Mutations in a minibinder against phosphoribosyl-ATP diphosphatase

The target is phosphoribosyl-ATP diphosphatase from Gammaproteobacteria, an enzyme of histidine biosynthesis. Its sequence, which may represent one domain, is: FTLYGAHRDLPPSLLRQRQMCLRDSGATPNQWLFLYQLEQFLAERKSADPETSYTAKLYASGTKRIAQKVGEEGVETALAATVHDRFELTNEASDLMYHLLVLLQDQDLDLTTVIENLRKRHQ

The starting binder has 65 residues: GPFDVAAFFKSYDAPIDLSFAGWDAIMNRDLSPEELEEFARFAREYGLDQLAERAERQKRRKEAQ

This is the structural model for those sequences.
């Protein structure tokens, strides 16, 4: 997983090349490994500049704001599903996942904690 | 005053931060149809095609009001 923090003006083709390299990385589907890598990126963003990082700004704004984003994206996800808008549903679900991961990090939890909790219920 | 789209796109460190900040701006800054059109053009220049489509959809929604 490669972060582009210092390369805000990168050409579109270079950005796509770096994304493709992440997809080639492992013995597991790149999509699932990406969630673990995303979590590491989110932890790193706690120390980033709020003026140049959306995620750093979220952490700086506090738990109430992060929780508000989770609620908003949850409602938007549900609405997109009910109107059968697959494009919007995909984006809103992605937004929901992102903000949920930020909320977990804000509370010193992680995706592993959630996965283990769900795993116990399945057993 | 008018929203400076070019400055917005240059101010973020990572593509994923830019994509989320961009969507937040689309939803919360009450951008005009003209500003949303410009936003979509910049998003595509930066390779953020999903963000561009979201901006174009928001432009259509505002034009239907």
């Amino acid at each position: 997983f490669t972060l582009y923090g210092a390369h805000r003006d990168l050409p579109p083709s270079l950005l796509r090349q770096r994304q493709m390299c992440l997809r080639d990385s492992g013995a597991t589907p790149n999509q699932w490994l990406f969630l673990y890598q995303l979590e590491q990126f989110l932890a790193e963003r706690k120390s980033a500049d709020p003026e140049t990082s959306y995620t750093a700004k979220l952490y700086a704004s506090g738990t109430k704001r992060i929780a508000q984003k989770v609620g908003e994206e949850g409602v938007e996800t549900a609405l997109a599903a009910t109107v059968h808008d697959r494009f919007e549903l995909t984006n809103e679900a992605s937004d929901l996942m992102y903000h949920l991961l930020v909320l977990l990090q804000d509370q010193d939890l992680d995706l592993t904690t959630v996965i283990e909790n769900l795993r116990k219920r399945h057993q | 005053g008018p929203f400076d789209v070019a400055a917005f796109f240059k101010s973020y460190d990572a593509p994923i931060d830019l994509s989320f900040a961009g969507w937040d701006a689309i939803m919360n800054r009450d951008l005009s149809p003209e500003e949303l059109e410009e936003f979509a053009r910049f998003a595509r220049e930066y390779g953020l095609d999903q963000l561009a489509e979201r901006a174009e959809r928001q432009k259509r929604r505002k034009e239907a009001q």

The site is mostly helical. It includes the target's aromatic Phe41, Tyr54, Phe87 and Tyr98, basic Arg45 and Lys69, acidic Glu73, Asp85, Glu88, Glu92 and Asp95, and a loop from Glu51 to Ser53. All structures and effects on binding described here come from computation, not experiment. Each mutant is built from and compared with the incumbent, the best design so far. Residues belong to the binder unless assigned to the target.

Lys10Arg + Phe20Gln changes a helix 1 lysine with no persistent target contact and a helix 2 ring that rests against target Tyr54, Asp95, Tyr98 and His99. The mutant scores below the starting design and cannot be placed reliably. A polar amide probably suits this largely aromatic patch poorly, although neither mutation is isolated.

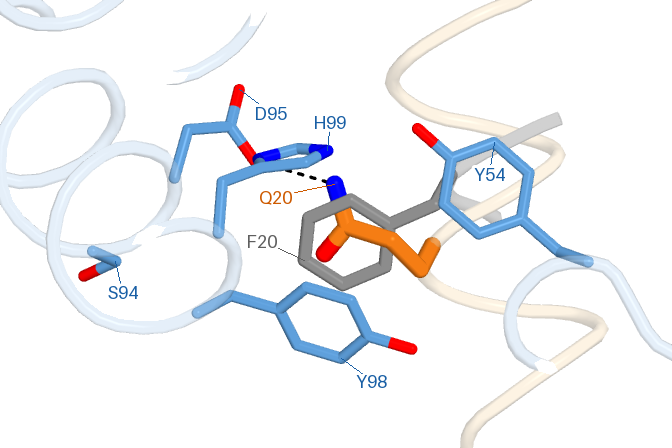
Phe20Gln beside target Tyr54, Asp95, Tyr98 and His99, with the old side chain gray, the new one orange and target residues blue. Throughout, dashed lines are the polar contacts of just the one model drawn; a bond that most other predictions lack is treated as absent in the text.

Lys10Gln + Gln50Val alters the same lysine and a helix 4 glutamine that touches target Phe87 and hydrogen-bonds to target Asn91. The pair is predicted to weaken binding greatly, and its binding mode is uncertain. Valine's side chain cannot form that hydrogen bond, which may contribute.

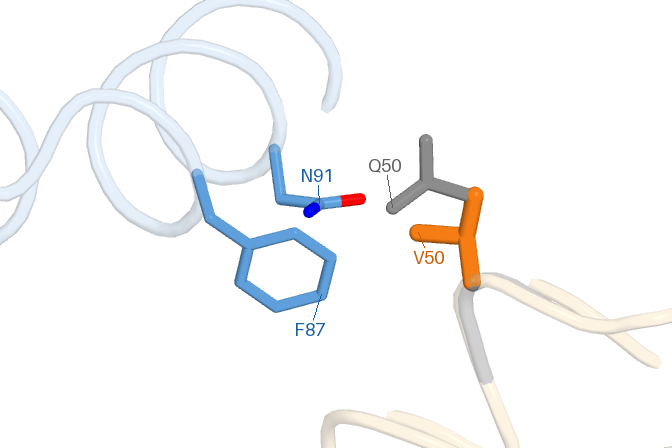
Gln50Val, overlaid on the incumbent's pose, near target Phe87 and Asn91.

Asp13Glu lengthens a loop residue that lies against target Thr52 and shares a backbone hydrogen bond with it. This is predicted to destabilize the complex. No dependable structure results, but since the charge is unchanged, the loop may be sensitive to side-chain length.

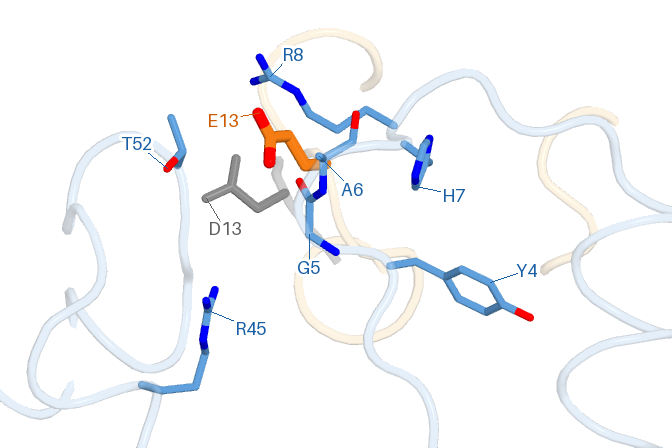
Asp13Glu, overlaid on the incumbent's pose, near target Arg45 and Thr52.

Asp49Met replaces a helix 4 acid that has no lasting contact with the target. The mutation is predicted to be damaging and leaves the binder's position unresolved. The contacts do not explain why.

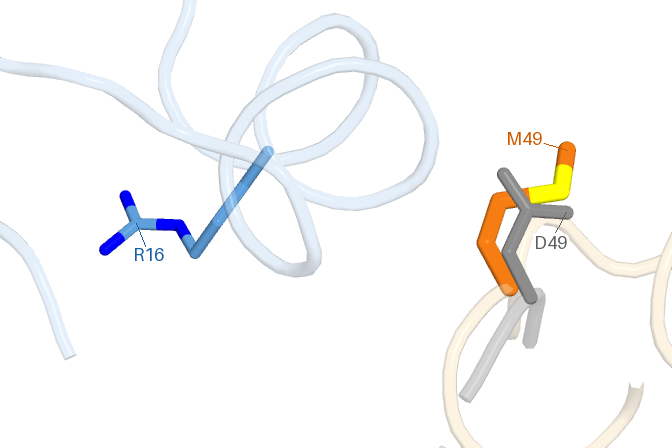
Asp49Met with target Arg16.

Asp17Ala truncates a helix 2 residue that forms a salt bridge with target Arg45 and hydrogen-bonds to target Ser53, Thr55 and the backbone of Tyr54 and Thr55. Binding is predicted to weaken sharply, with no trustworthy arrangement of the chains. The likely cause is that a methyl group can replace none of these polar interactions.

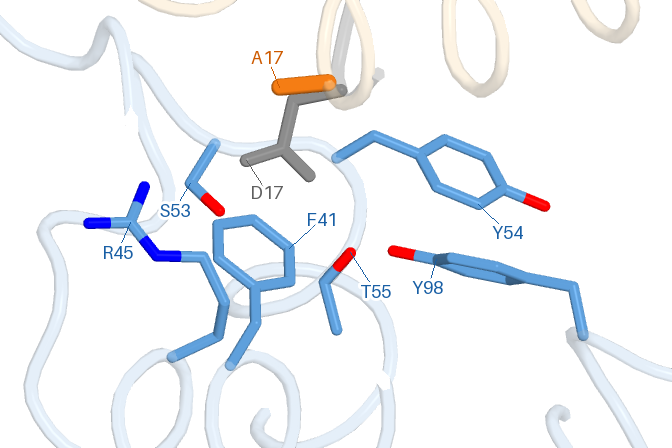
Asp17Ala, overlaid on the incumbent's pose, near target Arg45, Ser53, Tyr54 and Thr55.

Arg57Gln neutralizes a helix 4 residue that pairs with target Asp85 and leans on target Phe87. It scores below the incumbent. Its contacts are uncertain, but loss of the salt bridge is a plausible cost.

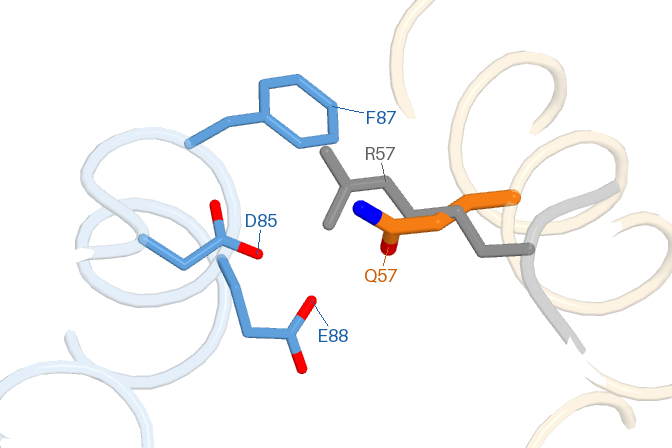
Arg57Gln near target Asp85, Phe87 and Glu88.

Asp24Glu + Arg57Leu removes the same arginine and extends a helix 2 acid that grazes target Tyr54 and Arg65. The combination is predicted to be severely damaging and yields no reliable model. Leucine offers target Asp85 neither a charge nor a hydrogen bond, though Glu24 may share the blame.

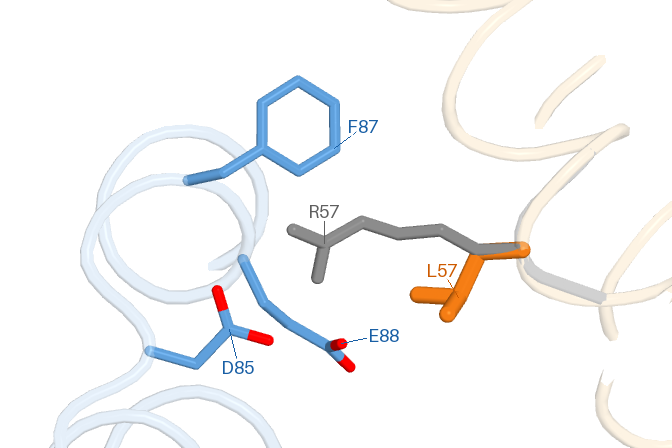
Arg57Leu, overlaid on the incumbent's pose, near target Asp85, Phe87 and Glu88.

Asp17Phe puts a ring in place of the carboxylate held by target Arg45 and Ser53 to Thr55. This mutant scores far below the incumbent and has no well-defined placement. Together with the alanine result, it suggests that this position needs polar bonding that hydrophobic bulk cannot supply.

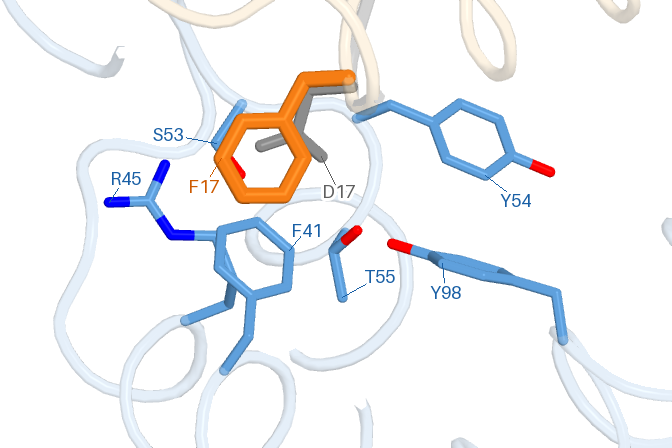
Asp17Phe, overlaid on the incumbent's pose, near target Phe41, Arg45, Ser53 and Thr55.

Arg54Tyr replaces a helix 4 arginine that bridges target Glu92 and Asp95 while lying along target Phe87 and Asn91. It is predicted to destabilize the complex strongly. The new geometry is unclear, but a neutral ring presumably cannot satisfy the neighboring acids as a guanidinium group does.

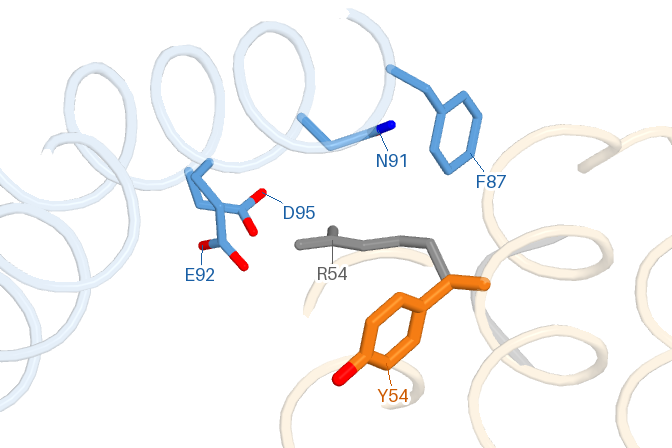
Arg54Tyr, overlaid on the incumbent's pose, near target Phe87, Asn91, Glu92 and Asp95.

Tyr12Arg + Arg57Tyr changes a loop tyrosine resting on target Thr52 and Ser53, and the arginine at target Asp85 and Phe87. The pair is predicted to be tolerated without gain, so the starting design remains the incumbent. The binder shifts: Arg12 holds no steady contact, Tyr57 hydrogen-bonds to target Asp85 and meets target Phe87, and Arg54 leaves that ring. A new hydrogen bond from Asp13 to the backbone of target Ser53 may help offset the losses.

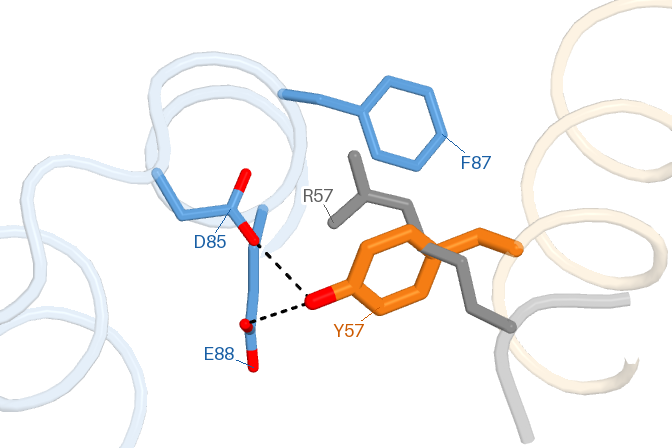
Arg57Tyr near target Asp85, Phe87 and Glu88.

Phe20Ile substitutes an aliphatic side chain for the ring against target Tyr54, Asp95, Tyr98 and His99. It is predicted to weaken binding substantially, and no convincing complex emerges. Hydrophobicity alone appears insufficient here, at least in the starting sequence.

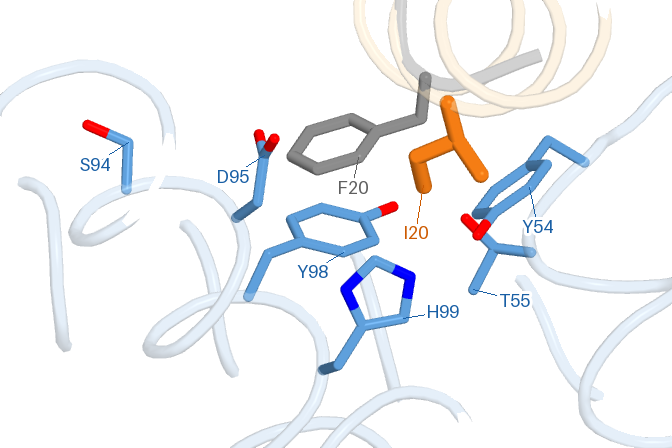
Phe20Ile, overlaid on the incumbent's pose, near target Tyr54, Asp95, Tyr98 and His99.

Phe20Met + Met27Lys replaces the same ring and a helix 2 methionine with no regular target partner. The pair is predicted to strengthen binding and becomes the incumbent. In a shifted pose, Met20 contacts target Tyr54 and Tyr98, while Lys27 forms salt bridges with target Glu72 and Glu73 despite lying near the like charge of target Lys69. The added ion pairs may drive the gain, but the two mutations are not separated.

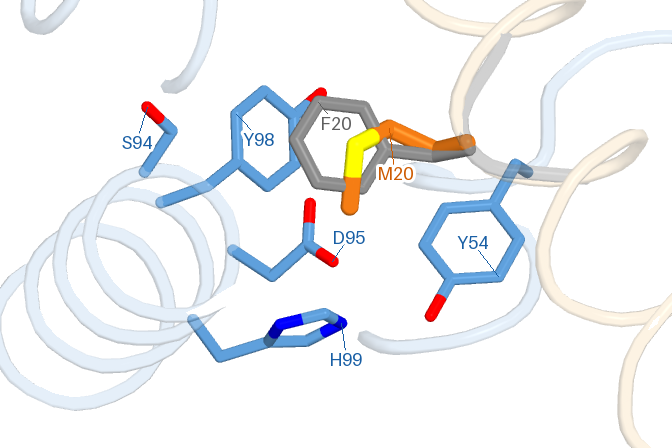
Phe20Met near target Tyr54, Asp95, Tyr98 and His99.

On this background, Lys10Arg + Arg57Tyr alters the unengaged lysine and the arginine paired with target Asp85. The mutant scores below the incumbent. Arg10 stays unengaged, and Tyr57 hydrogen-bonds to target Asp85 and touches target Phe87 and Glu88. Gains elsewhere, including a salt bridge from Lys27 to target Glu92, apparently fail to repay the lost ion pair.

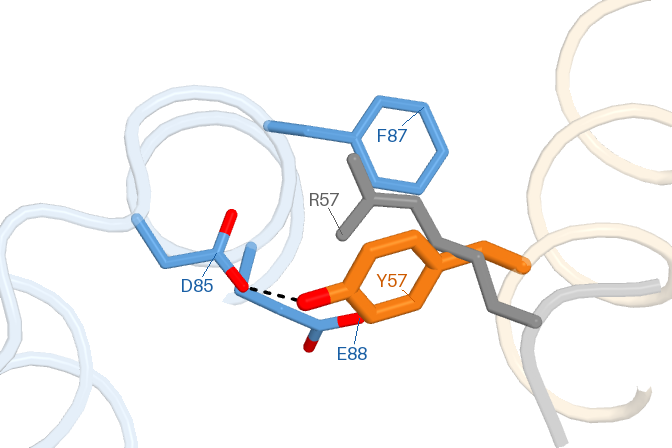
Arg57Tyr beside target Asp85, Phe87 and Glu88.

Ser11Asn + Arg54Met changes a helix 1 serine that brushes target Glu51 and Thr52, and the arginine bridging target Glu92 and Asp95. The predicted effect is to destabilize the complex. Asn11 hydrogen-bonds to the backbone of target Glu51, but Met54 only skims target Phe87 and Glu88. As with tyrosine, losing the charge at position 54 is the likely penalty.

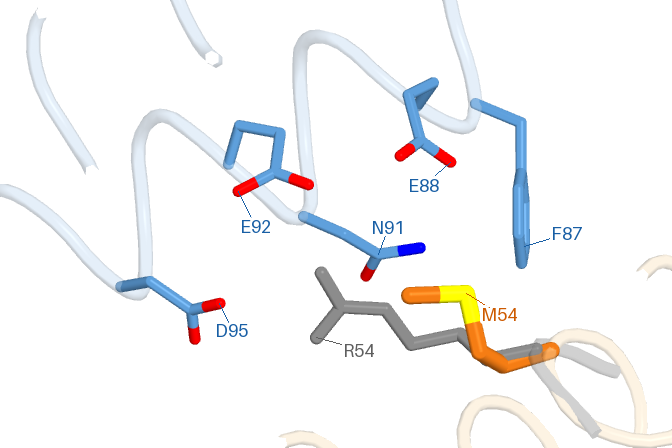
Arg54Met near target Phe87, Glu88, Glu92 and Asp95.

Arg57Tyr alone replaces the arginine at target Asp85 and Phe87. It is predicted to weaken binding. Tyrosine keeps both partners but trades the salt bridge for a hydrogen bond, and Glu53 and Arg54 lose touch with target Phe87. This mutation could therefore account for the decline seen alongside Lys10Arg.

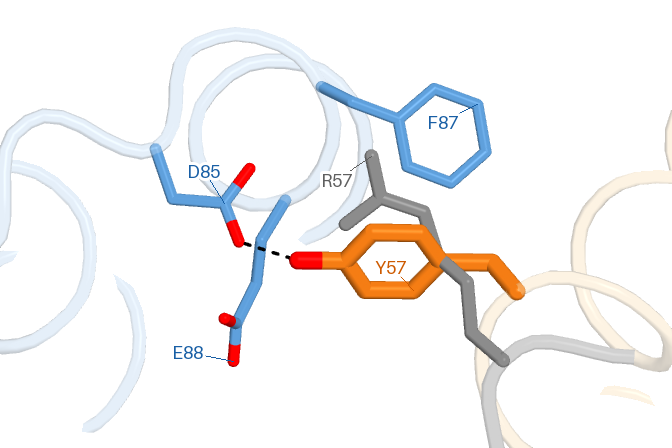
Arg57Tyr with target Asp85, Phe87 and Glu88.

Trp23His shrinks a helix 2 side chain that hydrogen-bonds to target Asp95. The change is predicted to be advantageous and is carried forward. His23 makes only glancing contact with target Asn91 and Asp95, but Tyr12 and Asp24 now reach target Tyr54, Asp13 settles against target Thr52, and Lys27 clears target Lys69. The smaller ring may let the surrounding interface seat better.

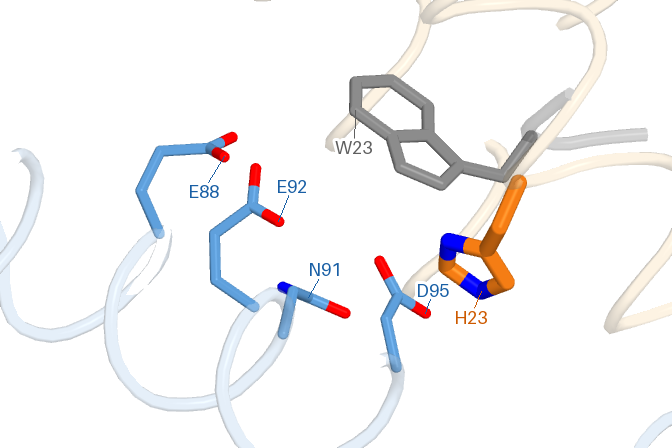
Trp23His near target Glu88, Asn91, Glu92 and Asp95.

Met20Val shortens the side chain lying against target Tyr54 and Tyr98. It scores about level with the incumbent and is not retained. Val20 keeps both contacts, and Ile16 gains one with target Leu38. Branching alone thus seems unlikely to explain the isoleucine result, and tolerance here may depend on His23 and Lys27.

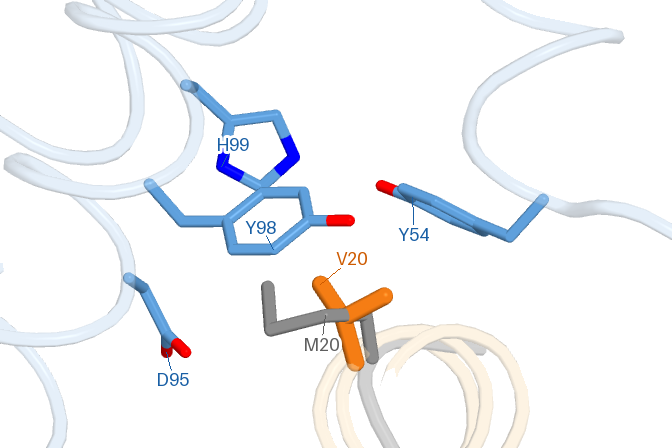
Met20Val near target Tyr54, Asp95, Tyr98 and His99.

The best design carries Phe20Met + Trp23His + Met27Lys, scores far above the start and has a confidently modelled interface. Its sequence is: GPFDVAAFFKSYDAPIDLSMAGHDAIKNRDLSPEELEEFARFAREYGLDQLAERAERQKRRKEAQ

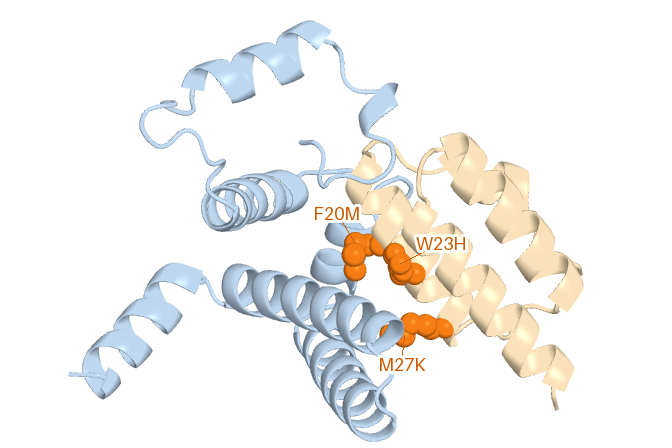
The final complex, with the target pale blue, the binder pale orange and the side chains of Phe20Met, Trp23His and Met27Lys as orange spheres.

The predictions favor a binder anchored by aspartate at position 17, which engages target Arg45 and Ser53 to Thr55, with aspartate rather than glutamate at 13. They also favor positive side chains facing the target's acids: in the final model, Arg54 pairs with target Glu88, Glu92 and Asp95, Arg57 with target Asp85, and Lys27 with target Glu73, Glu92 and Asp95. Nonpolar residues at 16 and 20 cover target Phe41, Tyr54 and Tyr98. Histidine is preferred to tryptophan at 23, and with His23 and Lys27 present, either methionine or valine serves at 20. The models argue against nonpolar replacements at 17 and loss of charge at 54 or 57, and counsel caution even at positions such as 49 that lack a steady target contact.